# Fitting an antibody Fv to a basic, partly aromatic surface of Cas2

This site on the CRISPR-associated endoribonuclease Cas2 mixes two kinds of chemistry. A helix and its neighboring segments present arginines and lysines alongside a proline, aromatic rings and a few acids, so a binder must accommodate charged and nonpolar groups within a small area.

Target sequence: MGERRWYLVSYDVRDPKRWRKVYERVKGNAERVQFSVFRMYCTKTDLEQLRFDLAKLMTSEDDLLVIHLCPGCARRVVDTSTKTSWDEERKRIEIL

Starting Fv: VH: QVQLQESGPGLVKPSETLSLTCTVSGFLYEDDLLHWVRQAPGKGLEWLGVINLDELSLYNTPFTSRLTISVDTSKNQFSLKLSSVTAADTAVYYCARETILYEYHWGQGTLVTVSS VL: EIVLTQSPDFQSVTPKEKVTITCRASQSVGTNLHWYQQKPDQSPKLLIKHASELLSGIPSRFSGSGSGTDFTLTINSLEAEDAATYYCQQSDDHEDTFGQGTKLEIK

Folding the sequences together gives this model.
Amino acid sequence: MGERRWYLVSYDVRDPKRWRKVYERVKGNAERVQFSVFRMYCTKTDLEQLRFDLAKLMTSEDDLLVIHLCPGCARRVVDTSTKTSWDEERKRIEIL
Amino acid sequence: QVQLQESGPGLVKPSETLSLTCTVSGFLYEDDLLHWVRQAPGKGLEWLGVINLDELSLYNTPFTSRLTISVDTSKNQFSLKLSSVTAADTAVYYCARETILYEYHWGQGTLVTVSS
Amino acid sequence: EIVLTQSPDFQSVTPKEKVTITCRASQSVGTNLHWYQQKPDQSPKLLIKHASELLSGIPSRFSGSGSGTDFTLTINSLEAEDAATYYCQQSDDHEDTFGQGTKLEIK
């Protein structure tokens, strides 16, 4: 049984075509915060699946940053976007 | 309807910089790709490069030292600068928008002649 | 760089006949191969995407096939309006390239 946590997922992809493939994969699993920066409320297993999928798409010139946020830390995130909230009750990431 | 329109000088002197702007009517989506393609008179299509809305670009290898593509999302525009032009750069220049569904929207093209 | 070689460079054809144009890639592009039609003094028009997907509004006489390195554009019953230059284009996750073009004329 996996507990859900907030993760910040950020990528730096060096090719526009590959960037689009990475974007589609991440957008299907997470909520956009800003360009190439997403948040994901999920289990560790779900996150590891995304990391595995991204590793198939990305190359050695690309970078992936994943930050695990504890609930208290998530509540302290400063996000100037009015369409995001990090201090709401935990949510499952919906798979389409 | 999405439309693209190229604009810029039709005549450029050798050794100078060719500068073109493409204005996109309609909404640019975060996942759109924006291309420049040219066609010398009587010749085939030549891909020059592509840029996304986060200014990530890729240029055709022979052009990497002379070509700059940029985007201005506040004006719905993207641009091309090609430095040190010669007569070989005379061509019709097209801008194109590629959607995530791989649908291309082309401008009508603008002829740029490199001549003294 | 992926080089696309079209064949033939030029073909003069009688209306109602079947026309076949080939495109060969120097290395595999999977199904990331697309076909364009360009009439004189016009912008290119995308006909087929991803080797075989016919775009909306394109007549059903056009079809495409192939994968990897060998691709074919077919016009099953040529119409006079199909006189144009046809290009293949690859969009695999490398630089885009176009074939040299195939010009079709009506006899």

All structures and binding effects here are model predictions, and experiments might show otherwise. Numbering runs sequentially along each chain rather than by an antibody scheme. Binder residues are marked heavy or light; unmarked residues belong to Cas2. Each trial edits the reference, the best design so far.

## 1. Heavy V50A/N52D

Heavy V50 rests against P16, and heavy N52 against W19. The predicted verdict on this variant is strongly detrimental. No reliable bound structure emerges. Less nonpolar contact or a charge beside tryptophan could be responsible.

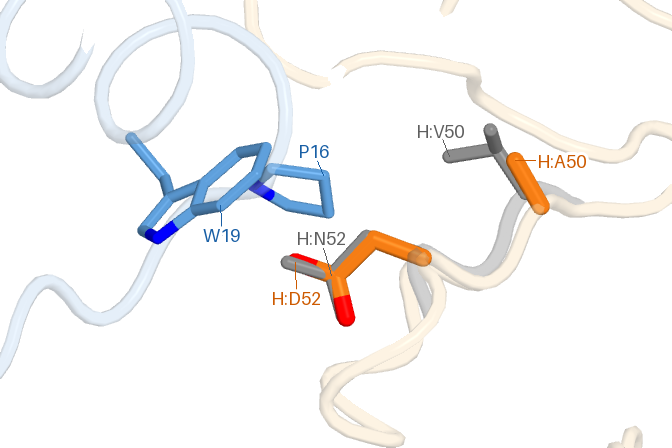
Heavy V50A/N52D overlaid on the reference pose near P16 and W19, with old side chains gray, new ones orange and target residues blue. Dashes in these pictures mark polar contacts in a single prediction; the text goes by what most predictions agree on, which may be fewer bonds.

## 2. Heavy D54L / light S91T

Heavy D54 lies against F35, while light S91 grazes K17. With both edits, the Fv is predicted to bind more tightly and becomes the reference. Heavy L54 contacts both W19 and F35, although heavy N52 eases off W19 and heavy L56 off D15. Light T91 remains marginal, so the likelier benefit is leucine replacing an acid beside aromatic rings.

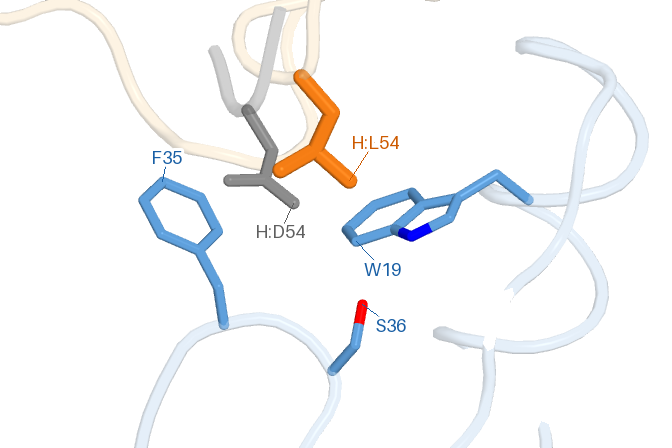
Heavy D54L with Cas2 W19, F35 and S36.

## 3. Heavy N52Q/I100L / light D93F

Heavy N52 skims P16 and W19, heavy I100 contacts R20, Y23 and E24, and light D93 forms a salt bridge with K21. In the modelled complex, these edits sharply reduce affinity. The variant cannot be placed with confidence, leaving the cause unresolved.

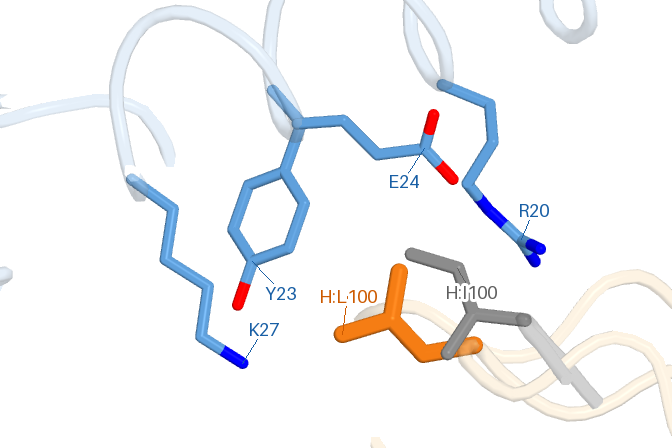
Heavy I100L with Cas2 R20, Y23, E24 and K27.

## 4. Heavy D31E/S57T

Heavy D31 touches Y23 and shares a backbone hydrogen bond with R20; heavy S57 hardly reaches P16. This form is predicted to outperform the reference and replaces it. Heavy E31 keeps both contacts and adds a hydrogen bond to Y23, while heavy T57 stays peripheral. Glutamate's extra reach plausibly explains the gain.

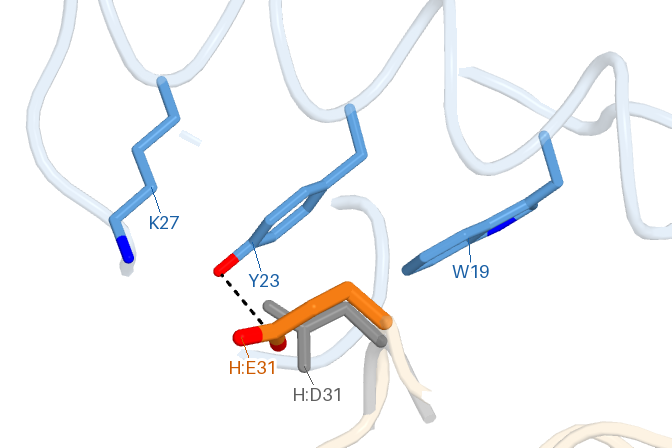
Heavy D31E with Cas2 W19, Y23 and K27.

## 5. Heavy T99D

Heavy T99 makes a backbone hydrogen bond with R20. The computed effect is inconsequential, and the reference stands. The bond persists amid small shifts in other contacts, probably because it depends little on this side chain.

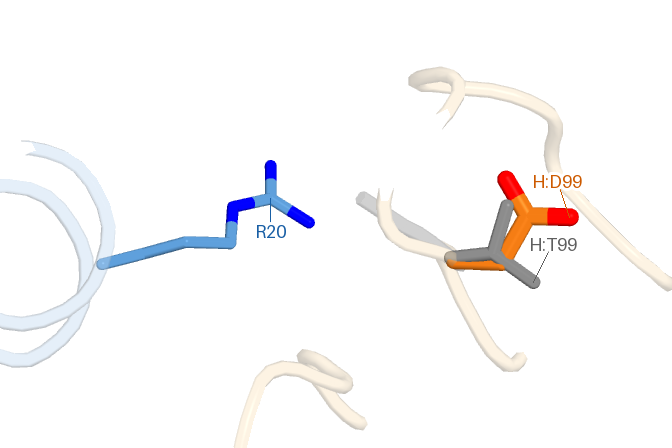
Heavy T99D with Cas2 R20.

## 6. Heavy L54M/I100V / light H94D

Heavy L54 covers W19 and F35, heavy I100 meets R20, Y23 and E24, and light H94 has a backbone hydrogen bond with K17. Once edited, the Fv is expected to bind much more weakly. Most contacts survive, but heavy V100 loses Y23 and light D94 sits close to D15. Repulsion between these acids is a plausible cause, though it is not isolated.

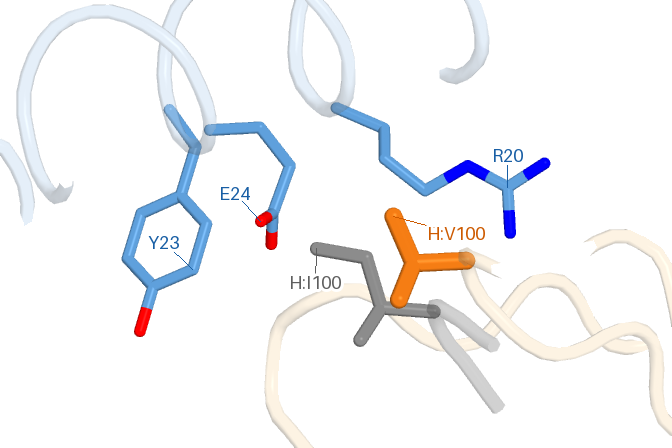
Heavy I100V with Cas2 R20, Y23 and E24.

## 7. Heavy E30M/L33E

Heavy E30 lies among W19, Y23 and F35 and pairs with R32; heavy L33 contacts P16 and R20. The change greatly lowers predicted affinity, and no dependable pose results. Removing a salt bridge and putting a charge against proline could both be costly.

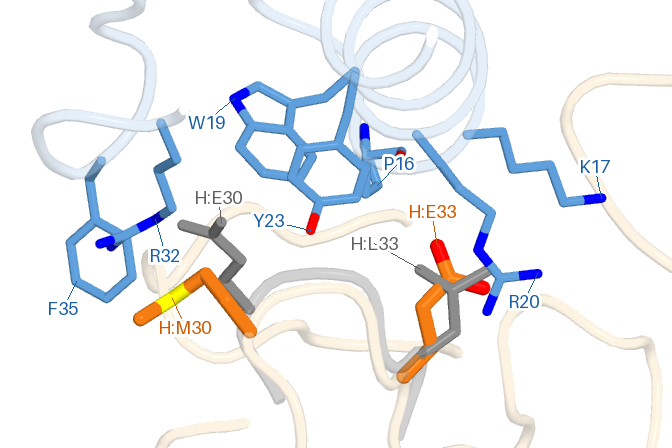
Heavy E30M/L33E overlaid on the reference pose near Cas2 P16, W19, R20, Y23, R32 and F35.

## 8. Heavy T57F

Heavy T57 only brushes P16. Against Cas2, this form is modelled on a par with the reference, so threonine stays. Phenylalanine makes no more contact, suggesting that the position lies at the margin of the interface.

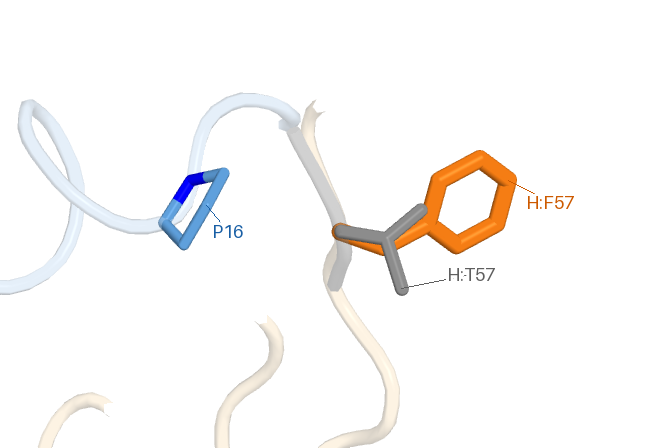
Heavy T57F with Cas2 P16.

## 9. Heavy E98D

Heavy E98 lies against R20, forming a salt bridge and a backbone hydrogen bond. The edit is predicted to be beneficial and carries forward. Heavy D98 keeps both polar interactions, while heavy Y102 gains a hydrogen bond to E24 and heavy N52 settles against P16. The shorter acid may let neighboring residues seat better.

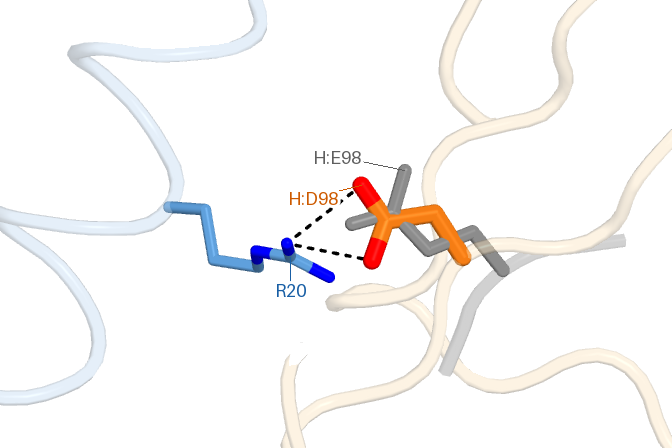
Heavy E98D with Cas2 R20.

## 10. Heavy D98V/T99E / light T91Y

Heavy D98 pairs with R20, and both heavy positions make backbone hydrogen bonds with it; light T91 makes one with K17. These edits yield a far weaker predicted binder. The backbone bonds to R20 remain, but the salt bridge disappears and light Y91 scarcely reaches K17. Either loss may matter, and the acid at heavy 99 supplies no replacement bridge.

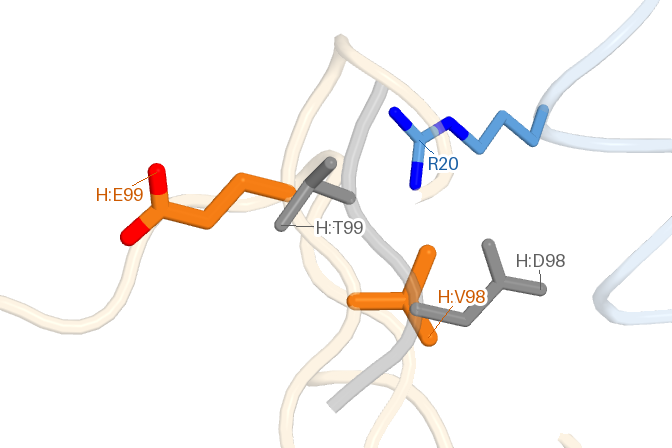
Heavy D98V/T99E with Cas2 R20.

## 11. Heavy L33F / light D96K

Heavy L33 nestles against P16, K17 and R20, and light D96 forms a salt bridge with K17. Computed affinity falls steeply, with no trustworthy bound arrangement. The new lysine probably repels K17, and the larger ring may crowd the helix.

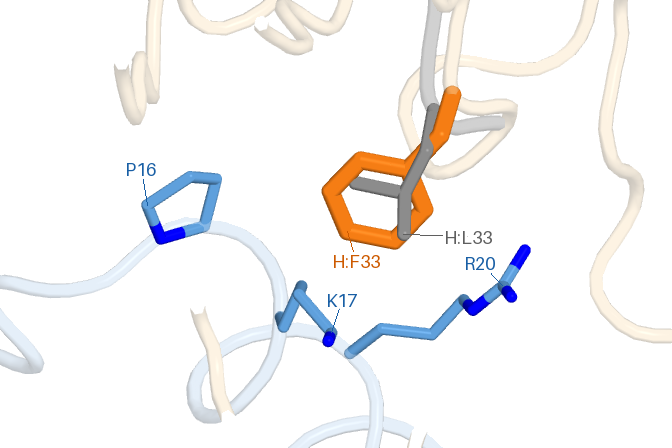
Heavy L33F overlaid on the reference pose near Cas2 P16, K17 and R20.

## 12. Heavy E30D/T57E/Y102V

Heavy E30 bridges to R32 among the aromatic rings, heavy T57 grazes P16, and heavy Y102 contacts R20 and hydrogen-bonds to E24. This form is predicted to perform far worse than the reference. Heavy D30 keeps its bridge but loses Y23, heavy V102 has no stable contact, and heavy I100 comes away from R20. Reduced coverage of the helix is the likely cost.

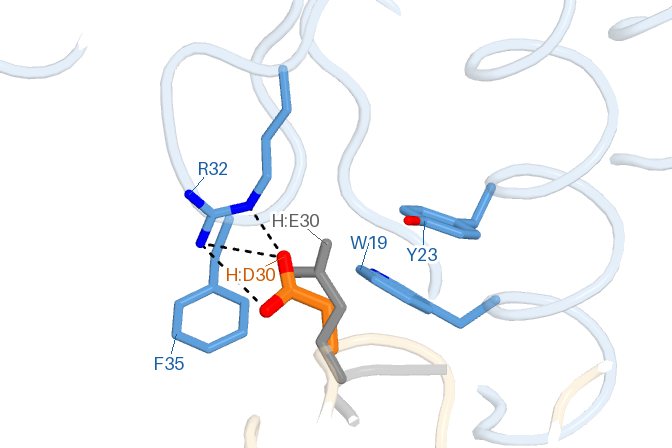
Heavy E30D with Cas2 W19, Y23, R32 and F35.

## 13. Heavy D98Y / light D92S

Heavy D98 holds R20 through a salt bridge and a backbone hydrogen bond, whereas light D92 hardly meets K21. The pair is computed to be highly detrimental. The pose is uncertain, but replacing the arginine's charge partner with a bulky ring seems the likelier cause.

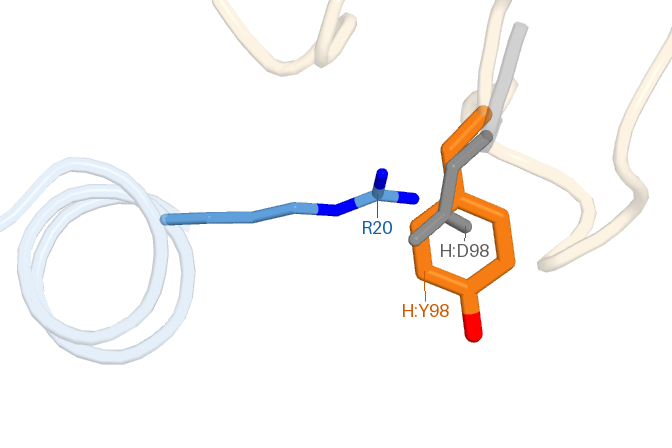
Heavy D98Y with Cas2 R20.

## 14. Heavy L56K/I100A / light T91I

Heavy L56 contacts R14, P16 and W19, heavy I100 contacts R20 and E24, and light T91 has a backbone hydrogen bond with K17. With these edits, predicted binding tightens, and the variant becomes the reference.

Heavy K56 gives up W19 but retains R14 and P16 and forms a salt bridge with D12. Light I91 keeps the backbone bond, and heavy L53 gains contact with F35. Heavy A100 withdraws to a glancing contact, and heavy E31 loses its backbone bond with R20. The new charge pair may outweigh those losses, although no edit is tested alone.

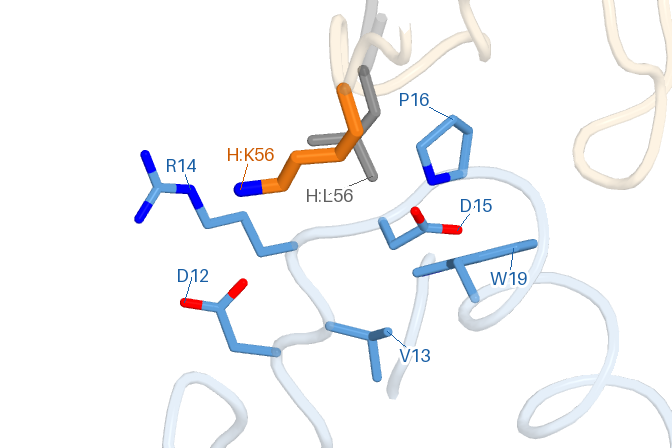
Heavy L56K with Cas2 D12, R14, P16 and W19.

## 15. Light D93R/H94F

Both original residues make backbone hydrogen bonds with K17. In the modelled complex the change is affinity-neutral, and it is not retained. Light F94 keeps its bond, while light R93 and light I91 lose theirs. The contacts do not explain why this costs so little.

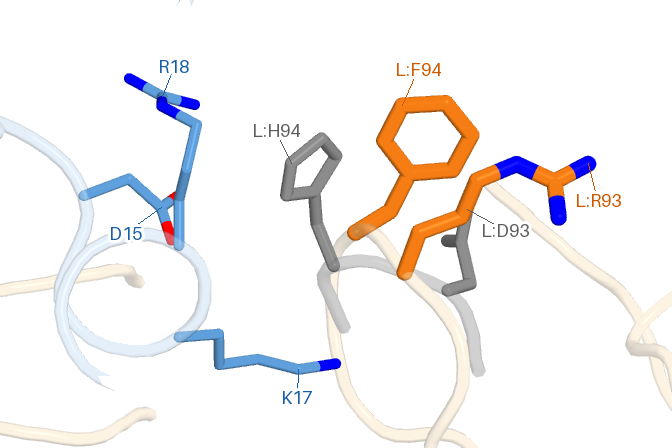
Light D93R/H94F with Cas2 D15, K17 and R18.

## 16. Heavy V50I/L53F

Heavy V50 now just brushes P16, and heavy L53 leans on F35. Predicted performance is far below the reference. Heavy I50 gains contact with P16 and K17, but heavy F53 has no lasting contact and heavy Y102 loses R20. Added bulk at either position may shift the fit.

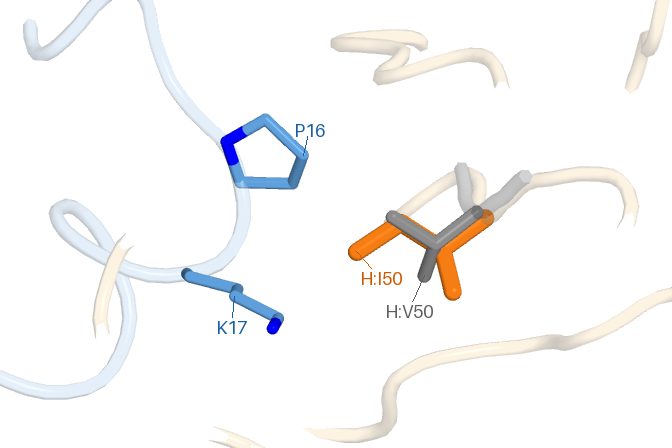
Heavy V50I with Cas2 P16 and K17.

## What Cas2 wants from a binder

The best design is that of trial 14, which has a confidently modelled interface and is predicted to bind far better than the start. It carries heavy D31E/D54L/L56K/S57T/E98D/I100A / light S91I.

Final Fv: VH: QVQLQESGPGLVKPSETLSLTCTVSGFLYEEDLLHWVRQAPGKGLEWLGVINLLEKTLYNTPFTSRLTISVDTSKNQFSLKLSSVTAADTAVYYCARDTALYEYHWGQGTLVTVSS VL: EIVLTQSPDFQSVTPKEKVTITCRASQSVGTNLHWYQQKPDQSPKLLIKHASELLSGIPSRFSGSGSGTDFTLTINSLEAEDAATYYCQQIDDHEDTFGQGTKLEIK

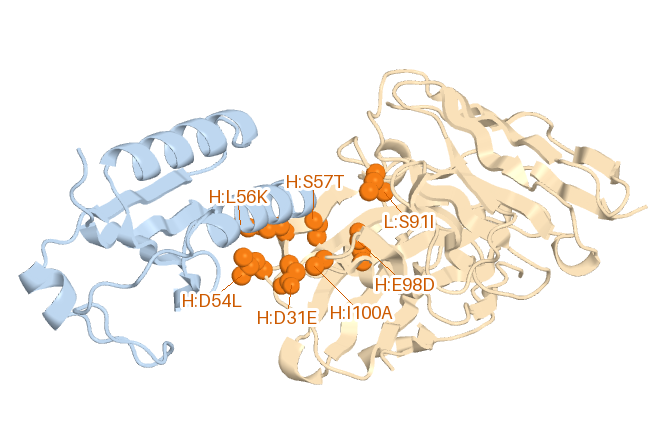
The final complex, with Cas2 pale blue, the Fv pale orange and side chains that differ from the start as orange spheres.

The predictions favor charges placed opposite specific partners: aspartate at heavy 98 for R20, glutamate at heavy 30 for R32, aspartate at light 96 for K17, and lysine at heavy 56 for D12. Only the preference for aspartate over glutamate at heavy 98 is isolated; the others are inferred from combined edits.

Between these pairs, they favor medium-sized nonpolar side chains: leucine at heavy 54 against W19 and F35, at heavy 53 against F35, and at heavy 33 against P16, K17 and R20. Glutamate at heavy 31 and tyrosine at heavy 102 cover the helix around R20, Y23 and E24.

Heavy 57 and 99 and light 93 and 94 tolerate some substitutions, and heavy 100 can be as small as alanine. The predictions argue against removing the acids that face R20, R32 and K17, placing an acid at light 94 near D15, or adding bulk at heavy 50 and 53 together.